User: The target is an ATP-dependent zinc protease domain-containing protein.

Target sequence: MFKKKTAGLVEPITLINGKNQITVLGKFDTGAQRTSIDKTLFEKLKLKSIGEVEVKNIHGTSKRPLAELVLIIKGKRLAARVNVADRSLRKFKVLIGRSTIFNNFIVDITKSHNSPLVGDLNESLRNWGKR

Starting antibody Fv, numbered sequentially along each chain: VH: QVQLVQSGAEVKKPGASVKVSCKAFGYTLTDFSIHWVRQAPGQGLEWVGWIFPIEGFANYAQKFQGRVTMTRDTSISTAYMELSRLRSDDTAVYYCARPSEGVPGFAIWGQGTMVTVSS VL: DIQMTQSPSSVSASVGDRVTIACRASESVDNDLNWYQQRPGKAPQLLIYAASKLHSGVPSRFSGSGSGTDFTLTINSLQPEDFATYYCQQSFPPPYTFGGGTKLEIK

A model of the two together, with the target as the first chain:
């Protein structure tokens, strides 16, 4: 059964590696191809690197580790291969890209999540172009 | 040395099920995903799905959804693929494979298991 | 699903020749592109990962290039042991689809 759930721009994301589990707010970004997690989540979840993807920028080539984990988003459990980025200065430690959105979610930019963790949603909207 | 060793060849009738095993040697099964790939005689490679042995959670290519189940038993370092409601076009060699640390491609392959479905 | 198209489906070449095999993805896969060699009756073996990186033990006559949607495997100075079928595969995102294969015959 192929049901697409509707997700807002910010949703709780549960990340699972065996017994290690963390829930944080994540940003849906249809402009990003890859789902990314912050390096601190990689460390806390005790994930293993299975390789790298190369990202070109004006400073040269940046290499990002790849990891595999389970995501729960809006009650949907997904096996995913994600890249690991330094998001220490970013509002959201998880970025959900098109690779995770495709076939799973419809993104409704008019929705926001009102949870205790969404207290920073308004700050995210104010920082919309800063990336 | 790191190795994946699969169960032996199987002959099945249409409508039956088959369960192929893939035993891991030389590493901890839960450290890497296990992928299943099949190859019909004279044909190319087809990705069936993958399992994360640490969680026991699997996802499948849409073509196999509802007919395939991937499991594992960590106590004997073994992953399994079960395919049900077999038909003649399921005749193939079935491989298990995994990535390696630092190498996202399938660096390690099992030897393959021939499954023949004939009436 | 991302579809992977290989060309040609077969090629005949002589020992010492340079052979080029193309692989095209229906959508960008960045550099998450792998190449495999499969000899008759054997499991596939990884040749190249991340589009251009040689796997351990692979001879330097093999090389890969490309990113995004268009990729190439090149064999410089073809050797008799190189007759096999070659497959590309994307590993972003699942399902991790393969190209249709290129059979290399040495003549």
């Amino acid at each position: 059964m192929f049901k697409k759930k509707t997700a807002g721009l910010v949703e709780p994301i549960t990340l699972i590696n065996g017994k290690n589990q963390i829930t944080v707010l994540g940003k849906f970004d249809t402009g990003a191809q890859r789902t990314s997690i912050d390096k601190t989540l990689f460390e806390k979840l005790k994930l293993k690197s299975i390789g790298e993807v190369e990202v070109k920028n004006i400073h040269g080539t940046s290499k990002r580790p790849l990891a595999e984990l389970v995501l729960i988003i809006k009650g949907k459990r997904l096996a995913a291969r994600v890249n690991v980025a330094d998001r220490s200065l970013r509002k959201f430690k998880v970025l959900i890209g098109r690779s995770t959105i495709f076939n799973n979610f419809i993104v409704d930019i008019t929705k926001s999540h009102n949870s205790p963790l969404v207290g920073d949603l308004n700050e995210s909207l104010r920082n919309w172009g800063k990336r | 040395q790191v190795q994946l060793v699969q169960s032996g060849a199987e002959v099945k009738k249409p409508g039956a099920s088959v369960k192929v095993s893939c035993k891991a040697f030389g590493y901890t099964l839960t450290d890497f995903s296990i992928h299943w790939v099949r190859q019909a005689p004279g044909q190319g490679l087809e990705w069936v799905g993958w399992i994360f042995p640490i969680e026991g959670f699997a996802n499948y290519a849409q073509k196999f959804q509802g007919r395939v189940t991937m499991t594992r038993d960590t106590s004997i370092s073994t992953a399994y693929m079960e395919l049900s409601r077999l038909r003649s076009d399921d005749t193939a060699v079935y491989y298990c494979a995994r990535p390696s640390e630092g190498v996202p491609g399938f660096a390690i392959w099992g030897q393959g298991t021939m499954v023949t479905v004939s009436s | 699903d991302i579809q992977m198209t290989q060309s040609p489906s077969s090629v005949s070449a002589s020992v010492g020749d340079r052979v080029t095999i193309a692989c095209r993805a229906s959508e960008s896969v960045d550099n998450d592109l792998n190449w495999y060699q499969q000899r008759p009756g054997k499991a596939p073996q990884l040749l190249i990962y991340a589009a251009s990186k040689l796997h351990s033990g692979v001879p330097s006559r093999f090389s890969g290039s490309g990113s995004g949607t268009d990729f190439t495997l090149t064999i410089n100075s073809l050797q008799p042991e190189d007759f096999a079928t070659y497959y590309c595969q994307q590993s972003f995102p699942p399902p991790y689809t393969f190209g249709g294969g290129t059979k290399l015959e040495i003549k």

Expert: All structures and outcomes here are computed predictions, with no binding measurements behind them.

User: What happens in the first step, heavy-chain F52Y with S100R?

Expert: The predicted effect is strongly negative. F52 rests against target E68, L69, V70 and A79, while S100 only grazes target I50. The variant cannot be placed reliably, so its contacts offer no explanation. The starting design remains the template, the best so far on which each step builds.

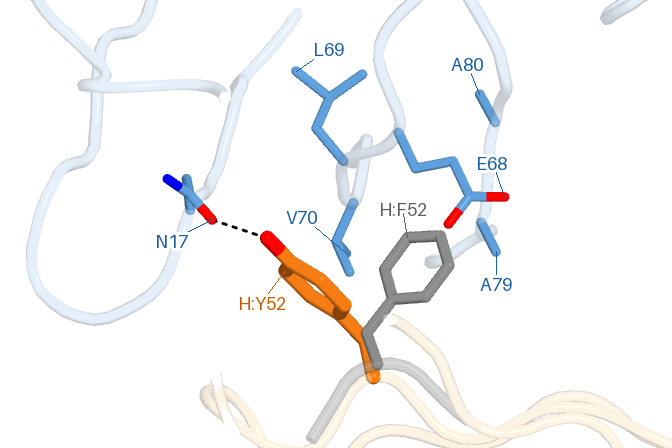
Heavy-chain F52Y, with the old side chain gray, the new one orange, and target E68, L69, V70 and A79 among the blue residues. Dashes in these pictures mark polar contacts in a single prediction; the description keeps to bonds found in a majority of the models.

User: What about heavy-chain D31Q with F52L?

Expert: Predicted affinity is essentially unchanged. Q31 gives up the salt bridge to target K48, and L52 keeps only L69 and A79 of the ring's target partners. This suggests that neither that bridge nor the full ring is essential. The template stays.

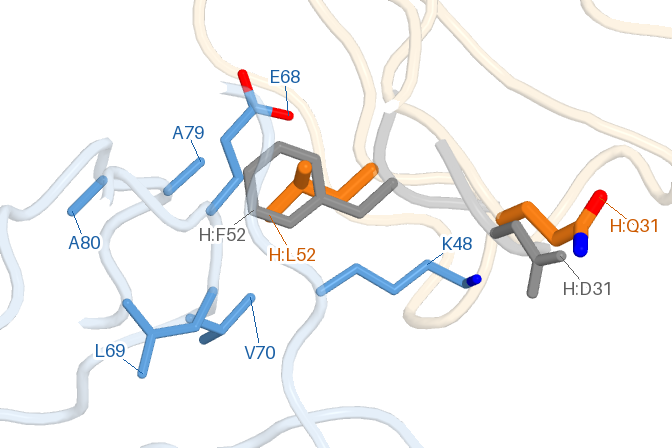
Heavy-chain F52L and D31Q with target K48, E68, L69, V70 and A79.

User: And heavy-chain G102E with V103I, in CDR-H3?

Expert: This is a predicted gain, and both substitutions enter the template. Glycine hardly reaches the target, whereas E102 hydrogen-bonds to target S49. I103 preserves valine's backbone hydrogen bond with target I50. Elsewhere, light-chain D30 meets target V53, and light-chain K53 no longer sits near the like charge of target K63. The new hydrogen bond may help, but its share is not isolated.

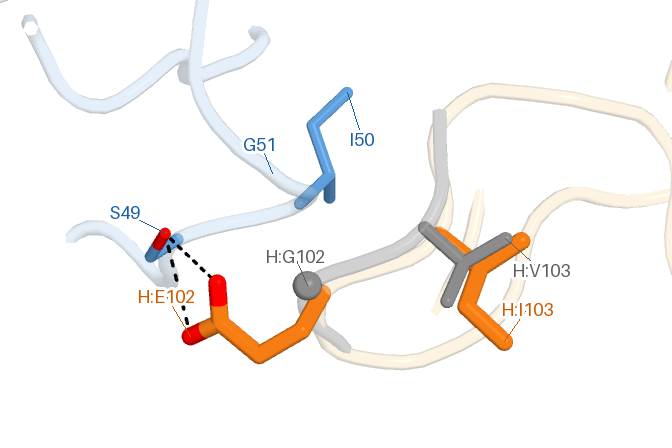
Heavy-chain G102E and V103I beside target S49, I50 and G51.

User: How does heavy-chain F57Y fare with light-chain P94A?

Expert: The pair is predicted to destabilize the complex greatly, so it is dropped. In CDR-H2, F57 covers target V70, R77, L78 and A79, but tyrosine retains only R77. Heavy-chain E55 also loses packing against target N17 and G18. The hydroxyl may suit this largely nonpolar patch poorly. Light-chain position 94 has no consistent contact either way, though removing proline could alter its loop.

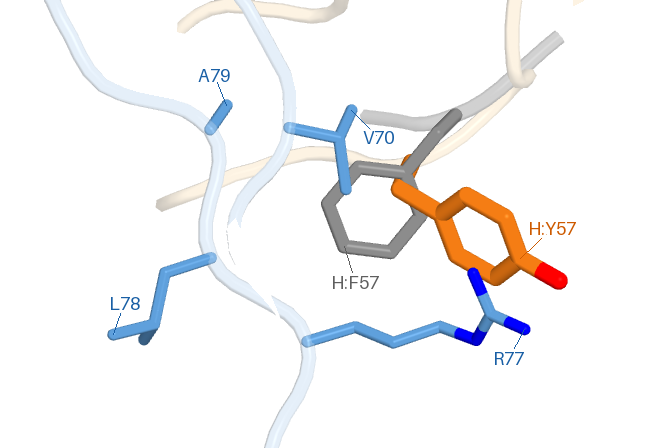
Heavy-chain F57Y near target V70, R77, L78 and A79.

User: What do heavy-chain E55I and light-chain F92W do?

Expert: They are expected to reduce affinity sharply, and neither is kept. I55 still touches target I16, G18 and V70, but its nonpolar side chain cannot make glutamate's hydrogen bond to the G18 backbone. W92 trades target R34 for R98 and F102 and bonds to the target Q33 backbone, while light-chain N31 loses target E54. The added contacts apparently fail to repay the losses.

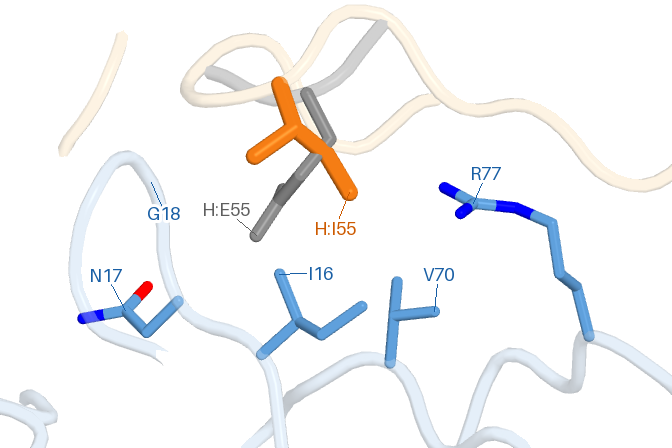
Heavy-chain E55I with target I16, N17, G18 and V70.

User: Suppose heavy-chain F57Y comes with heavy-chain E102G?

Expert: That is computed to be highly unfavorable, leaving the template as it is. No dependable pose emerges, although glycine necessarily removes the side chain that bonds to target S49. F57Y now features in two large losses, neither time alone.

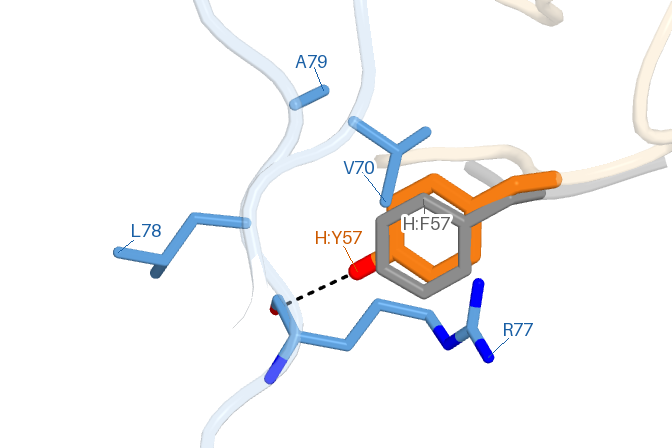
Heavy-chain F57Y and the target's V70, R77, L78 and A79.

User: What of heavy-chain N59F and I103V with light-chain S91Q?

Expert: The predicted effect is positive, and this becomes the template. F59 exchanges asparagine's hydrogen bond to the target A79 backbone for packing across target V70, R77, L78 and A79, a surface that plausibly suits a nonpolar ring. Q91 keeps a backbone hydrogen bond to target R81 and now lies against it too. The restored V103 loses the backbone bond with target I50, while heavy-chain E101 forms one with target G51. No single substitution can take the credit.

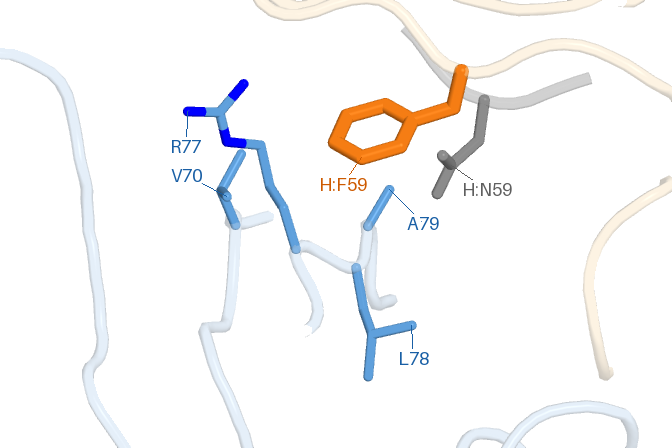
Heavy-chain N59F beside target V70, R77, L78 and A79.

User: And heavy-chain F59N with light-chain Q91D and P94A?

Expert: A large predicted loss follows, so the template holds. N59 recovers its bond to target A79 but surrenders the ring's packing, and A94, like proline, only skims the target. D91 forms a salt bridge with target R81 as light-chain D32 loses its own, so the new charge may merely replace an existing partner.

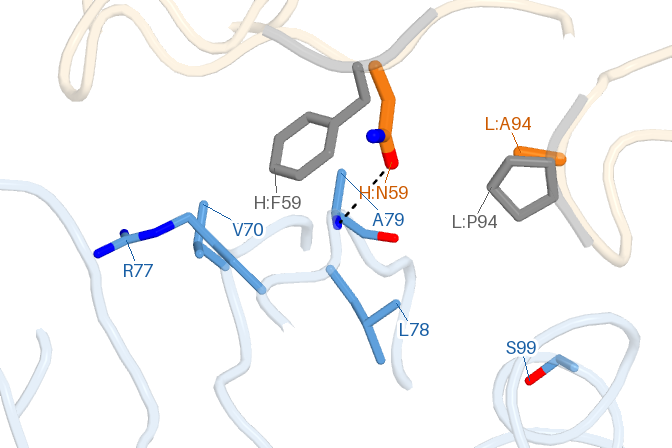
Heavy-chain F59N and light-chain P94A with target V70, R77, L78, A79 and S99.

User: How about heavy-chain E55D with F59N?

Expert: This is computed to be unfavorable and is not carried forward. Aspartate keeps the charge but loses the hydrogen bond to target G18, probably because it is shorter. N59 again swaps broad packing for a bond to the target A79 backbone. Either change could be responsible.

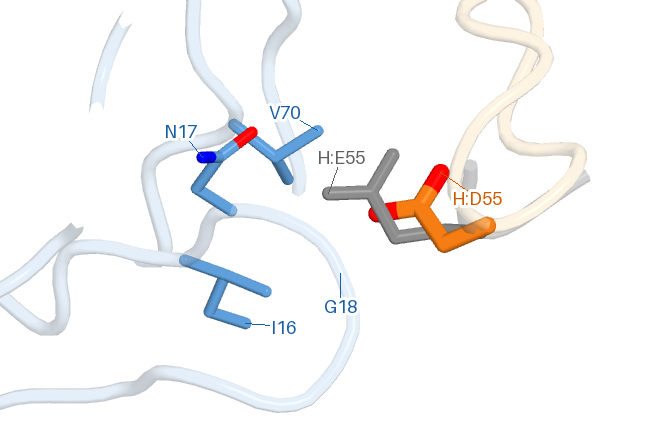
Heavy-chain E55D near target I16, N17, G18 and V70.

User: What comes of heavy-chain E55I with light-chain D32Y?

Expert: Expected affinity falls steeply, and the template is unchanged. The substitutions remove carboxylates that hydrogen-bond to target G18 and, in CDR-L1, pair with target R34 and R81. That is a plausible cost, but the variant's pose is too uncertain to show new contacts.

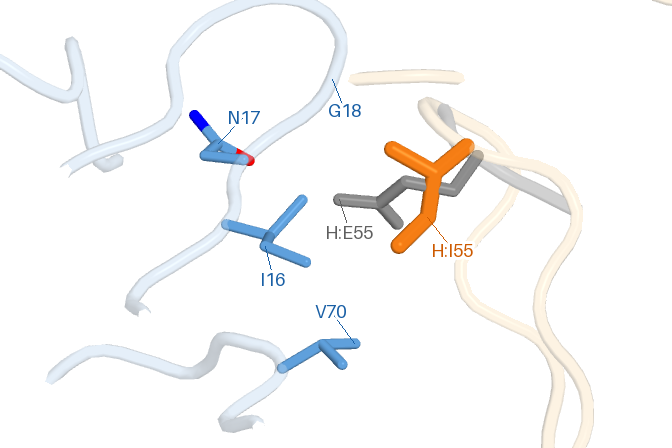
Heavy-chain E55I beside target I16, N17, G18 and V70.

User: And heavy-chain F52L with light-chain D32L?

Expert: The predicted effect is strongly negative, so both are discarded. L32 touches target R34 but cannot reproduce aspartate's salt bridges to R34 and R81. L52 loses target V70, and heavy-chain F59 loses target V70 and R77. Since F52L appears in a neutral step, suspicion falls on D32L, although that step uses a different template.

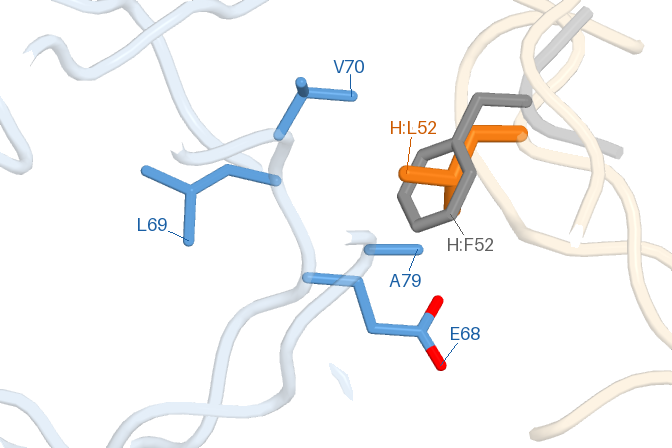
Heavy-chain F52L with target E68, L69, V70 and A79.

User: What does heavy-chain S100W do with light-chain N31D?

Expert: The combination is predicted to destabilize the complex and is set aside. Where asparagine makes only glancing contact, D31 gains a salt bridge to target R34 and a hydrogen bond to target Q33. W100, like serine, just brushes target I50. These contacts do not explain the loss.

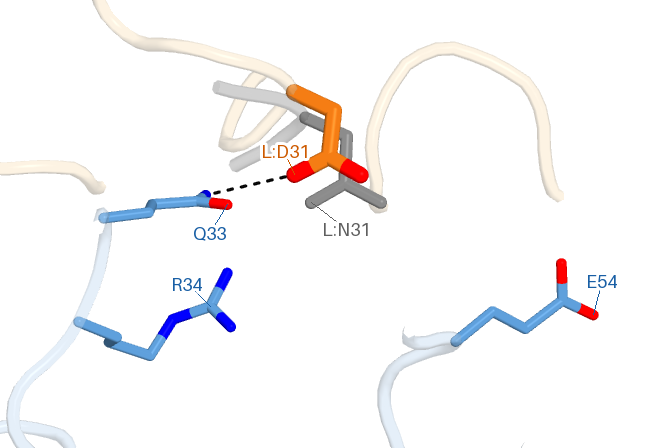
Light-chain N31D near target Q33, R34 and E54.

User: How do heavy-chain S33R and S100G fare?

Expert: They bring a large predicted loss, and the template stands. In CDR-H1, S33 hydrogen-bonds to target E68, while S100 scarcely meets target S49 and I50. Arginine might be too bulky despite its complementary charge, or glycine might loosen CDR-H3, but there is no trustworthy pose to decide.

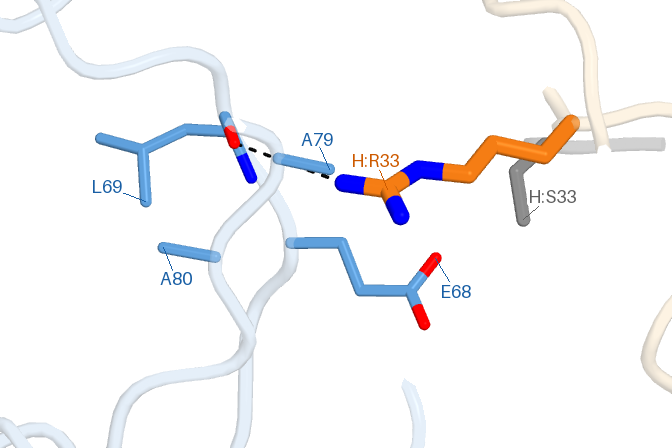
Heavy-chain S33R beside target E68, L69, A79 and A80.

User: What about light-chain F92I, P94L and Y96D, all in CDR-L3?

Expert: They are expected to reduce affinity, and none is retained. I92 loses the ring's contact with target R98, while L94 gains packing against target A79 and a backbone bond to target N103. D96 replaces packing against target R81 with a salt bridge, but light-chain D32 again loses its bridge there, which may cancel the benefit.

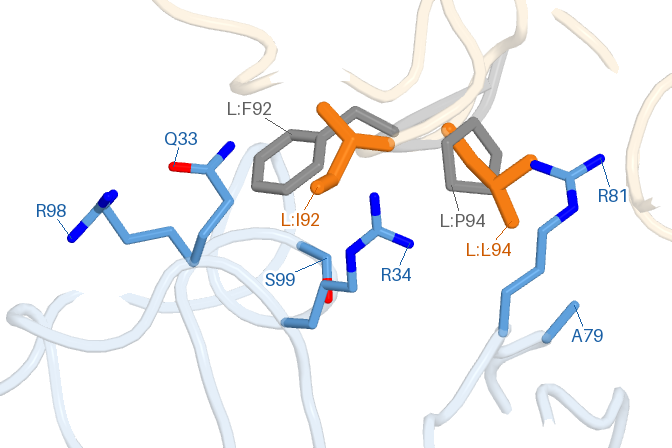
Light-chain F92I and P94L with target Q33, A79, R98 and S99.

User: And light-chain K53S with Y96F?

Expert: This pair is predicted to stabilize the complex and joins the template. In CDR-L2, S53 gives up lysine's salt bridge to target E54, and F96 touches target R81 less than tyrosine does. Light-chain D32 loses its bridge to R81, while heavy-chain S33 adds a backbone bond to target E68. With contacts mostly lost, the reason for the gain is unclear.

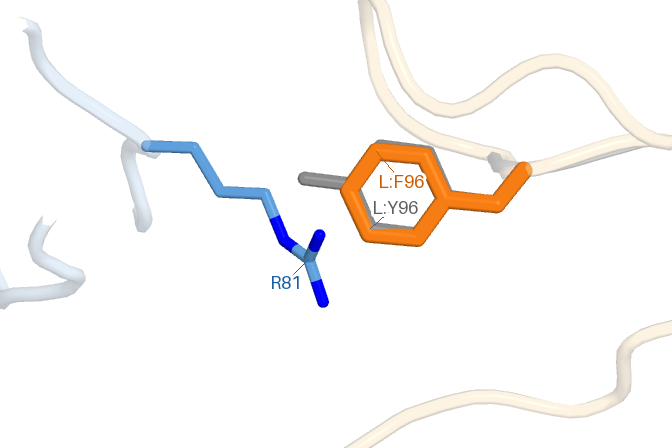
Light-chain Y96F beside target R81.

User: What happens with heavy-chain S33D and F59L?

Expert: The result is computed to be very unfavorable, so the template stays. There is no reliable pose to inspect. Aspartate may repel target E68, serine's hydrogen-bond partner, and leucine may cover target V70, R77, L78 and A79 less well than phenylalanine.

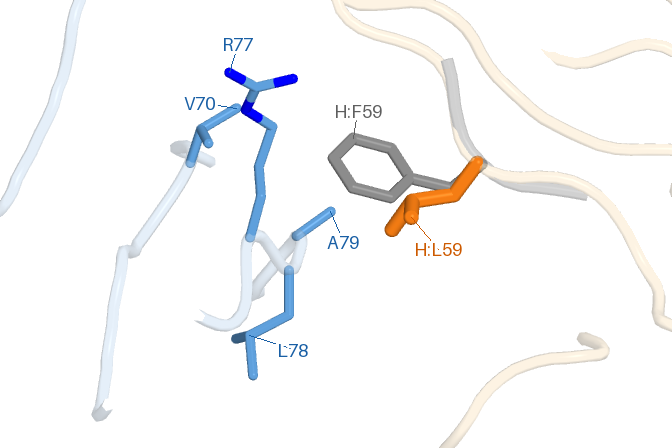
Heavy-chain F59L, laid onto the template's pose, with target V70, R77, L78 and A79.

User: Which design is best overall?

Expert: It is the current template, a large predicted gain over the start, with a confidently modelled interface. It carries heavy-chain N59F and G102E and light-chain K53S, S91Q and Y96F.

Its sequence: VH: QVQLVQSGAEVKKPGASVKVSCKAFGYTLTDFSIHWVRQAPGQGLEWVGWIFPIEGFAFYAQKFQGRVTMTRDTSISTAYMELSRLRSDDTAVYYCARPSEEVPGFAIWGQGTMVTVSS VL: DIQMTQSPSSVSASVGDRVTIACRASESVDNDLNWYQQRPGKAPQLLIYAASSLHSGVPSRFSGSGSGTDFTLTINSLQPEDFATYYCQQQFPPPFTFGGGTKLEIK

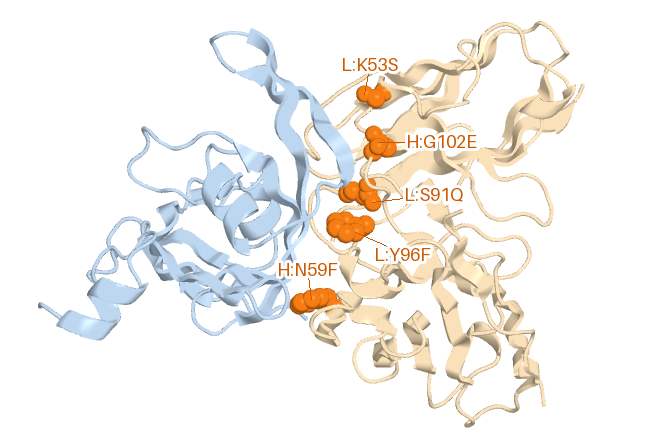
The whole final complex, with the target pale blue, the binder pale orange and side chains that differ from the start as orange spheres.

User: What does this target want from a binder?

Expert: The predictions favor phenylalanines at heavy-chain 57 and 59 over the target patch around V70 and R77, with heavy-chain F52 alongside, where leucine is tolerated in one setting. They also favor a long hydrogen-bond acceptor, glutamate, at heavy-chain 55 for target G18, a small serine at heavy-chain 33 for target E68, and CDR-H3 lying along target I50 and G51. On the light chain, they favor acidic D32 against target R34, neutral polar Q91 at target R81, and aromatic F92 over target Q33, R98 and S99.

Because the substitutions come in groups, these preferences are inferences. With that limit, the predictions argue against tyrosine at heavy-chain 57, smaller residues at 59, shorter or nonpolar ones at 55 and charge at 33. On the light chain, they disfavor removing the acid at 32 or adding one at 91 or 96 simply to pair with target R81.